The target was a halobacterial output domain-containing protein from Actinomycetota, possibly a single domain of the full protein. Its site consisted of a helical face rich in aromatic side chains and, beside it, the edge of a strand. The binder, a 75-residue miniprotein, paired its first strand with that edge and laid its second strand and second helix against the helical face. All structures and effects described here came from computation, and none was measured at the bench.

Target sequence: MYELTWRYGDEHVTVPLRDLTPDGLLDAAANADMDYSIFSDLFLVRLLYSLTYQVLTHGRAEVSVDGVGELVVRRAA

Starting binder sequence: MNIEEKVKEATKEAYDEVQKLDPGEVETSFKLIVTEKNGKIVFKWEIRVESKKGKYALEYIDLTDEDFEDLLKKV

Predicted starting complex, target first:
Amino acid sequence: MYELTWRYGDEHVTVPLRDLTPDGLLDAAANADMDYSIFSDLFLVRLLYSLTYQVLTHGRAEVSVDGVGELVVRRAA
Amino acid sequence: MNIEEKVKEATKEAYDEVQKLDPGEVETSFKLIVTEKNGKIVFKWEIRVESKKGKYALEYIDLTDEDFEDLLKKV
């Protein structure tokens, strides 16, 4: 079980991320009310590989997506 | 050059820059930068090395299709 935090401007929202899969990420994005219209299949796959690598090596992942904001993924306690 | 070698090289460059400013222990962190350029999505890894006193340096790796293939092998 993971958490996804989306930051934009001075605001942020944290939602559950059930797993590191394309459907899991899309569900979390929808729950966070993110504009995920740029999330093509290739984008999702590459994003997931990078997030998975970072979480496995450092316990958390941080991503800056131009036009969307910043994403932070970490293991839930 | 593979992704592990790219990470080592970029980290060392950032480390050396920080050591000129504030020698000692450092922390290393990664941030994935995703941008869109002319309808094409561009991925970069930003490597940050930071000293205890807050001096830091950044190095960037432009991630290629091959780099993502290498990441597949590690997850």
């Amino acid at each position: 079980m993971y958490e996804l935090t989306w930051r934009y401007g001075d605001e942020h929202v944290t939602v559950p991320l059930r797993d590191l899969t394309p459907d899991g990420l899309l569900d979390a994005a929808a729950n966070a009310d993110m504009d995920y219209s740029i999330f093509s299949d290739l984008f999702l796959v590459r994003l997931l590989y990078s997030l998975t690598y970072q979480v496995l090596t450092h316990g958390r992942a941080e991503v800056s997506v131009d036009g969307v904001g910043e994403l932070v993924v970490r293991r839930a306690a | 050059m593979n992704i592990e070698e790219k990470v080592k090289e970029a980290t060392k460059e950032a480390y050396d820059e920080v050591q000129k400013l504030d020698p000692g222990e450092v922390e290393t962190s990664f941030k994935l930068i995703v941008t869109e350029k002319n309808g094409k999505i561009v991925f970069k890894w930003e490597i940050r090395v930071e000293s205890k006193k807050g001096k830091y340096a950044l190095e960037y790796i432009d991630l290629t299709d091959e780099d993502f293939e290498d990441l597949l092998k590690k997850v």

Each variant carried one replacement in the binder and was compared with the working design, meaning the best sequence up to that point.

The first replacement was F30M, in the binder's first strand, where Phe30 had rested against target His58. The variant was predicted to perform far better against the target than the starting sequence, and it became the working design. Met30 kept the histidine contact, reached target Tyr53 and Gln54, and made a backbone hydrogen bond to Gln54, while binder Leu71 picked up target Tyr49. A flexible hydrophobic chain probably fitted this spot better than a rigid ring.

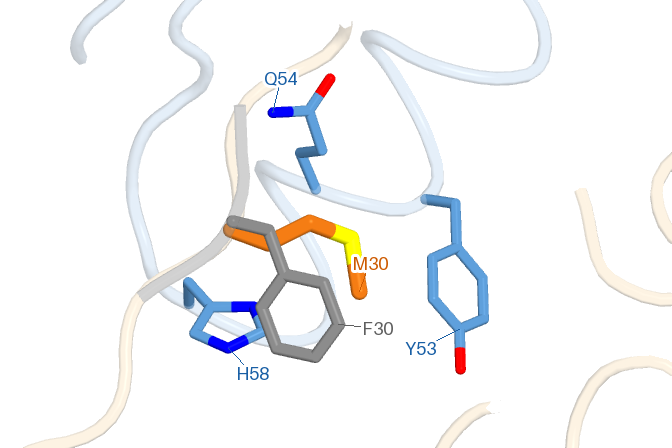
F30M, with the old side chain in gray, the new one in orange, and target Tyr53, Gln54 and His58 in blue. These views use one predicted model apiece and draw its polar contacts as dashes; the text counts only contacts that most of the models share.

L32A shortened a first-strand leucine that lay against target Ser50 and Val63 and paired its backbone with Glu62 and Ser64. The variant was modelled as a far worse binder than the working design. Alanine preserved the pairing and the Val63 contact but fell short of Ser50, and binder Met30 lost its hydrogen bond. The paired strand apparently also needed a side chain long enough to reach the target's helix.

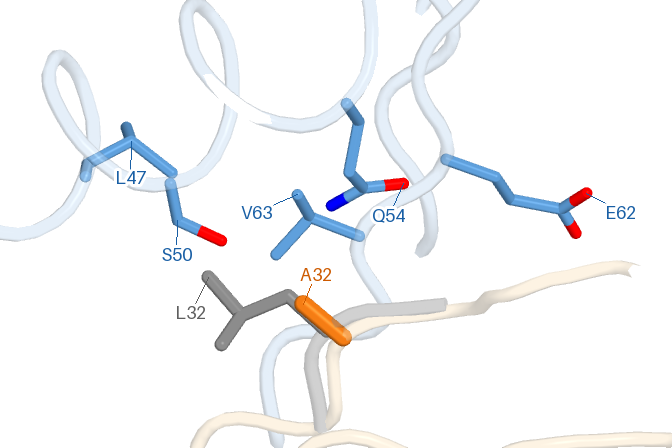
L32A with target Leu47, Ser50, Gln54, Glu62 and Val63.

Next door, K31S replaced a lysine that ran along target Glu62 and formed a salt bridge with Glu70. With serine in place, the binder was predicted to hold the target far more weakly. Ser31 still touched Glu62, but the salt bridge was gone, suggesting that this acidic patch called for a long, positively charged partner.

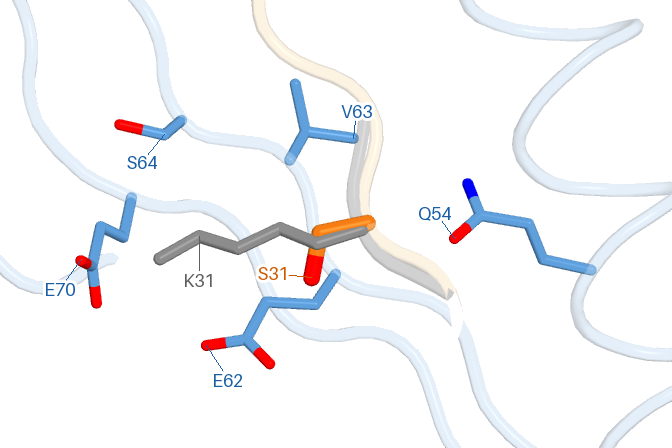
K31S with target Gln54, Glu62, Val63, Ser64 and Glu70.

In the second helix, L72K changed a leucine that leaned on target Tyr49. The variant was expected to bind more tightly than the working design, and Lys72 was carried forward with Met30. The lysine met the same tyrosine, so the contacts did not explain the gain. Its hydrocarbon stem may have served for packing while its charged tip suited the surrounding water.

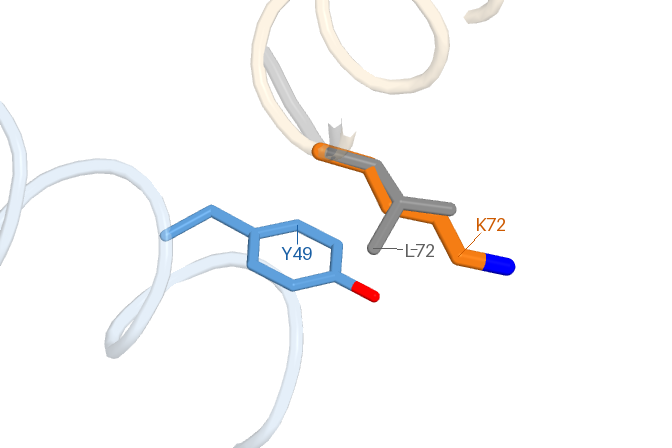
L72K beside target Tyr49.

S29N altered a first-strand serine that only grazed target His58. The replacement left predicted affinity about where it was and was not kept. Asparagine made the same glancing contact, so neither small polar residue seemed to contribute much.

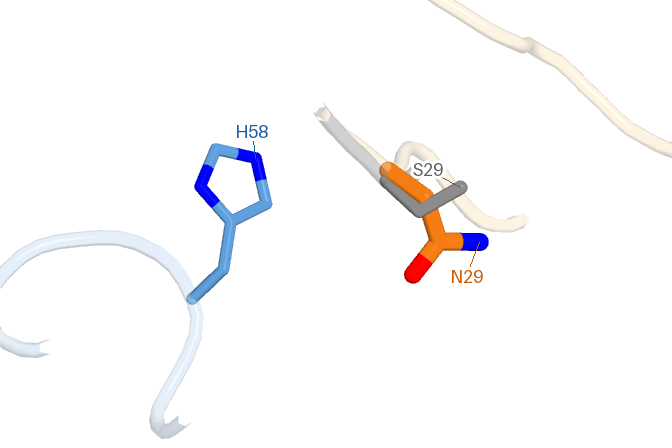
S29N beside target His58.

M30K put lysine in place of the methionine that sat among target Tyr53, Gln54 and His58. When it was introduced, computed binding weakened sharply. Lys30 retained only the packing against Gln54, without the backbone hydrogen bond, although binder Lys74 now touched Tyr53. Lysine is as flexible as methionine, so the likely trouble was its charge in a spot better suited to a nonpolar chain.

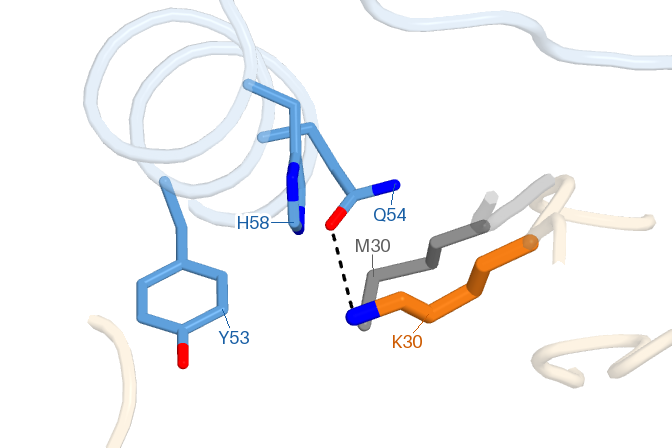
M30K with target Tyr53, Gln54 and His58.

On the second strand, F43W enlarged the binder's Phe43, which contacted the target's own Phe43 and Arg46. The variant performed better than the working design in the predictions, and Trp43 joined Met30 and Lys72. Tryptophan held both earlier partners and extended to target Leu47. Its broader ring probably covered more of the nonpolar surface along the helix.

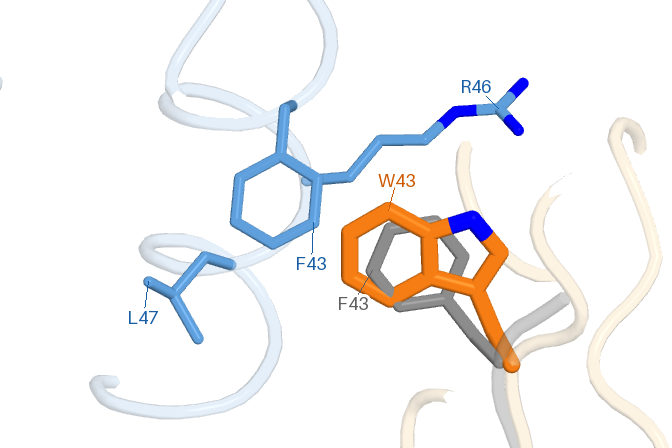
F43W with target Phe43, Arg46 and Leu47.

L71G removed a second-helix side chain that lay across target Tyr49 and Tyr53. This variant was predicted to be a worse binder than the working design. Glycine scarcely reached Tyr49, and although binder Trp45 and Phe68 gained contact with that ring, Lys72 lost it. Target Leu47 and Thr52 also slipped away from binder Trp43 and Val75, respectively. Lost packing and glycine's tendency to loosen a helix could both have contributed.

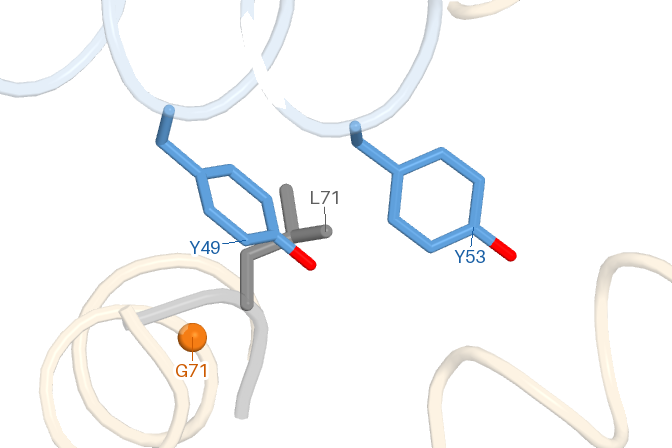
L71G with target Tyr49 and Tyr53.

At the binder's C-terminus, V75S replaced a valine touching target Tyr49, Thr52 and Tyr53. With serine there, modelled binding was about the same, and valine stayed. Ser75 kept only Tyr49, while binder Glu4 gained a hydrogen bond to target Tyr53 and Trp45 settled against target Ser50. Either these gains compensated or the terminal packing had mattered little.

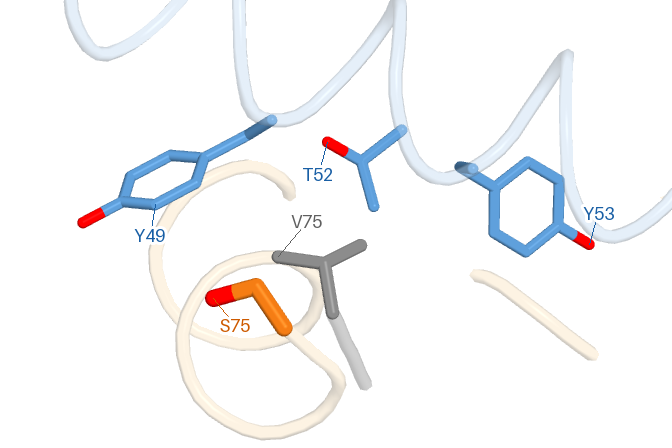
V75S with target Tyr49, Thr52 and Tyr53.

M30K was then made in the design carrying Trp43, where Met30 still contacted target Tyr53, Gln54 and His58. The variant was expected to bind far more weakly than the working design. As before, lysine packed only against Gln54 and lost the backbone hydrogen bond, while binder Lys74 met Tyr53. The larger ring on the second strand evidently could not make up for a poor fit here.

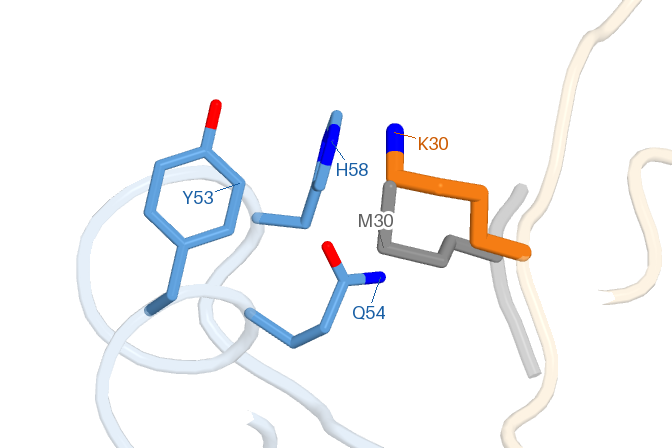
M30K with target Tyr53, Gln54 and His58.

D65Q exchanged the second-helix aspartate that formed a salt bridge with target Arg46 for a neutral amide. The replacement greatly reduced predicted affinity. Gln65 still hydrogen-bonded to the arginine, but the charge pairing was lost, as was the bond from binder Met30 to target Gln54. A neutral hydrogen bond appeared to be a poor substitute for a carboxylate facing that arginine.

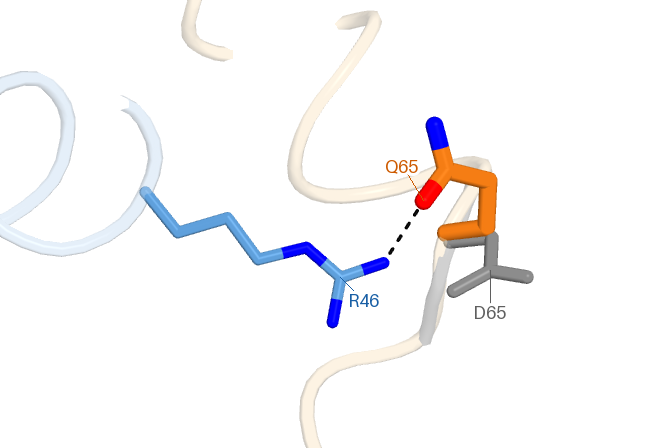
D65Q beside target Arg46.

M30I placed a branched hydrophobic residue where methionine touched target Tyr53, Gln54 and His58. On its introduction, computed binding stayed about level, and the working design kept methionine. Ile30 gave up Tyr53 but preserved the packing on Gln54 and His58 and the backbone hydrogen bond, while binder Trp45 added packing on target Ser50. Reaching Tyr53 from here therefore seemed dispensable, provided a nonpolar chain let the backbone bond to Gln54.

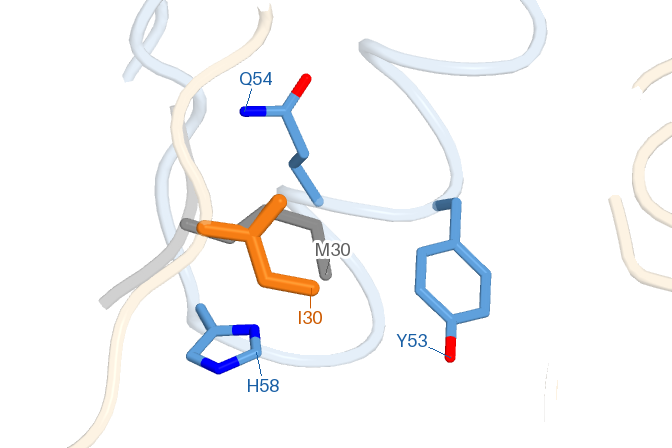
M30I with target Tyr53, Gln54 and His58.

M30N offered those same target neighbors a short polar amide in place of methionine. The variant was predicted to perform far worse than the working design. Asn30 hydrogen-bonded to His58 but lost the packing and the backbone bond to Gln54. Binder Trp45 also gave up its hydrogen bond to target Ser50 and touched Gln54, while Lys74 met target Tyr53. The new polar contact apparently could not repay the loss of hydrophobic packing.

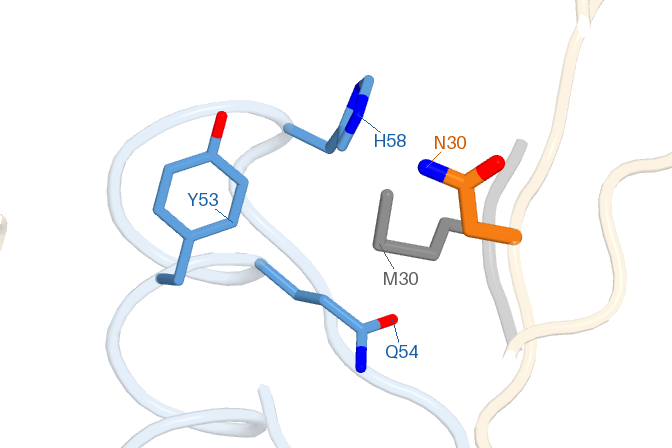
M30N with target Tyr53, Gln54 and His58.

W43V put valine in place of the second-strand tryptophan spanning target Phe43, Arg46 and Leu47. The result was modelled as a far worse binder. Val43 made no lasting contact with the target, and new contacts from binder Trp45 to target Ser50 and Gln54 did not compensate. Valine is comfortable in strands, so the likely fault was its short reach.

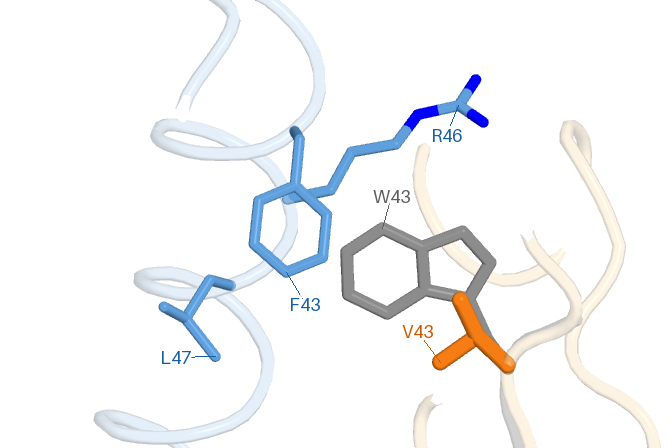
W43V with target Phe43, Arg46 and Leu47.

In the first helix, E4L changed a glutamate that just brushed target Tyr53. With leucine in place, the binder was predicted to bind about equally well, and the replacement was set aside. Leu4 did pack against the tyrosine, and binder Trp45 against target Ser50, but the added surface was perhaps too small to matter.

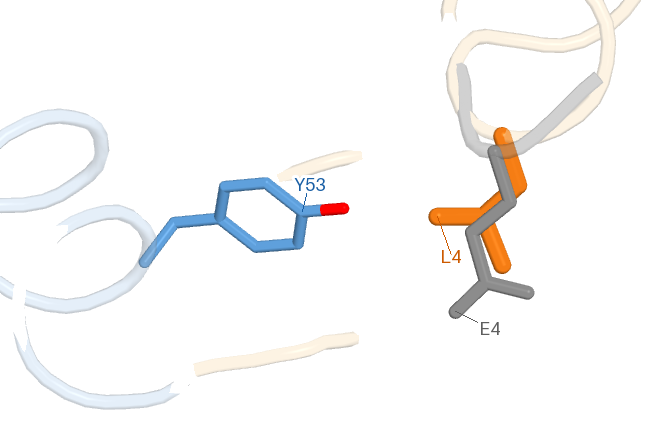
E4L beside target Tyr53.

E4N replaced the same glutamate, at the fringe of target Tyr53, with asparagine. The variant was expected to bind about as tightly as the working design, which retained Glu4. Asn4 hydrogen-bonded to the tyrosine, and binder Val7 came against it too. With acidic, nonpolar and amide residues faring alike, this position looked permissive.

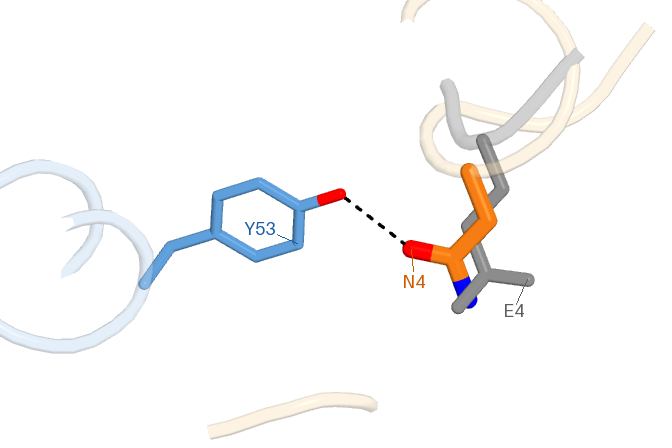
E4N beside target Tyr53.

L32P introduced proline where leucine contacted target Ser50 and Val63 and shared backbone hydrogen bonds with Glu62 and Ser64. Predicted affinity fell steeply. The binder could not be placed reliably on the target, so there were no new contacts to interpret. Proline lacks an amide hydrogen and constrains the backbone, and it probably disrupted the strand pairing as well as removing leucine's packing.

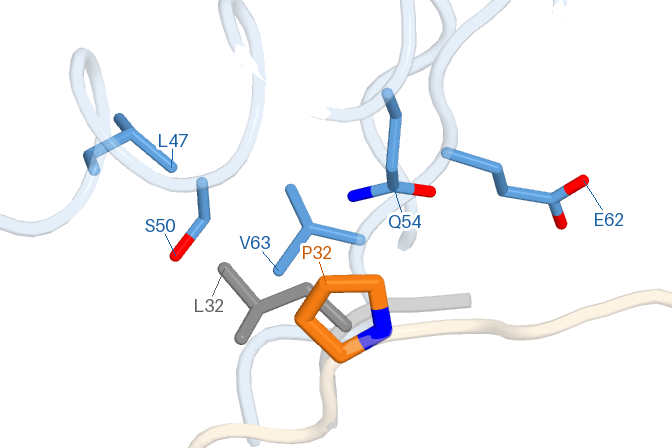
L32P with target Leu47, Ser50, Gln54, Glu62 and Val63.

W45T replaced the second-strand tryptophan that hydrogen-bonded to target Ser50 and lay against Tyr53. Once threonine was introduced, computed binding weakened. Thr45 had no persistent target partner, binder Met30 lost its bond to target Gln54, and Trp43 lost target Leu47. The indole seemed to provide both a hydrogen-bond donor and a broad surface at a distance threonine could not span.

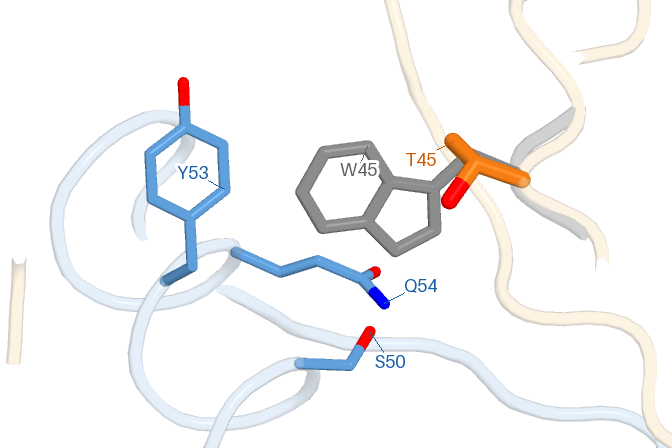
W45T with target Ser50, Tyr53 and Gln54.

I33L swapped a first-strand isoleucine, in marginal contact with target Ser64, for its isomer. The variant was predicted to perform on par with the working design and was not retained. Leucine likewise only skimmed Ser64, suggesting that the branching of this side chain meant little to the interface.

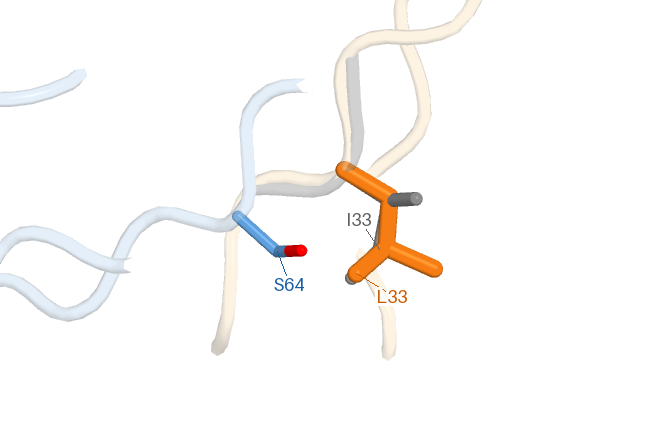
I33L beside target Ser64.

The best design overall combined F30M, L72K and F43W. It was predicted to bind far better than the starting sequence, and its interface was modelled with confidence.

Final binder sequence: MNIEEKVKEATKEAYDEVQKLDPGEVETSMKLIVTEKNGKIVWKWEIRVESKKGKYALEYIDLTDEDFEDLKKKV

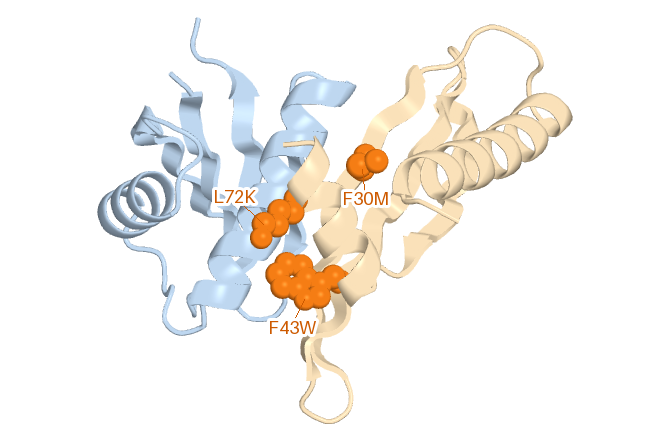
The final complex, with the target in pale blue, the binder in pale orange, and the side chains from F30M, F43W and L72K as orange spheres.

Taken together, the predictions favored a binder strand paired with the target's edge through the backbones of Leu32 and Val34, with leucine reaching target Ser50 and valine, which was never varied, lying on target Phe43 and Val65. Binder position 30 did best with a nonaromatic hydrophobic residue, methionine or isoleucine. On the helical face, the models preferred tryptophans at binder positions 43 and 45, leucine at 71 against the target's tyrosines, and lysine over leucine at 72. They also favored complementary charges, with binder Lys31 facing target Glu70 and binder Asp65 facing target Arg46.

Binder positions 4, 29, 33 and 75 tolerated the replacements tried, with no clear gain. What the predictions argued against was lysine, asparagine or phenylalanine at position 30, alanine or proline at 32, small residues at 43, 45 or 71, and a neutral residue in either salt bridge.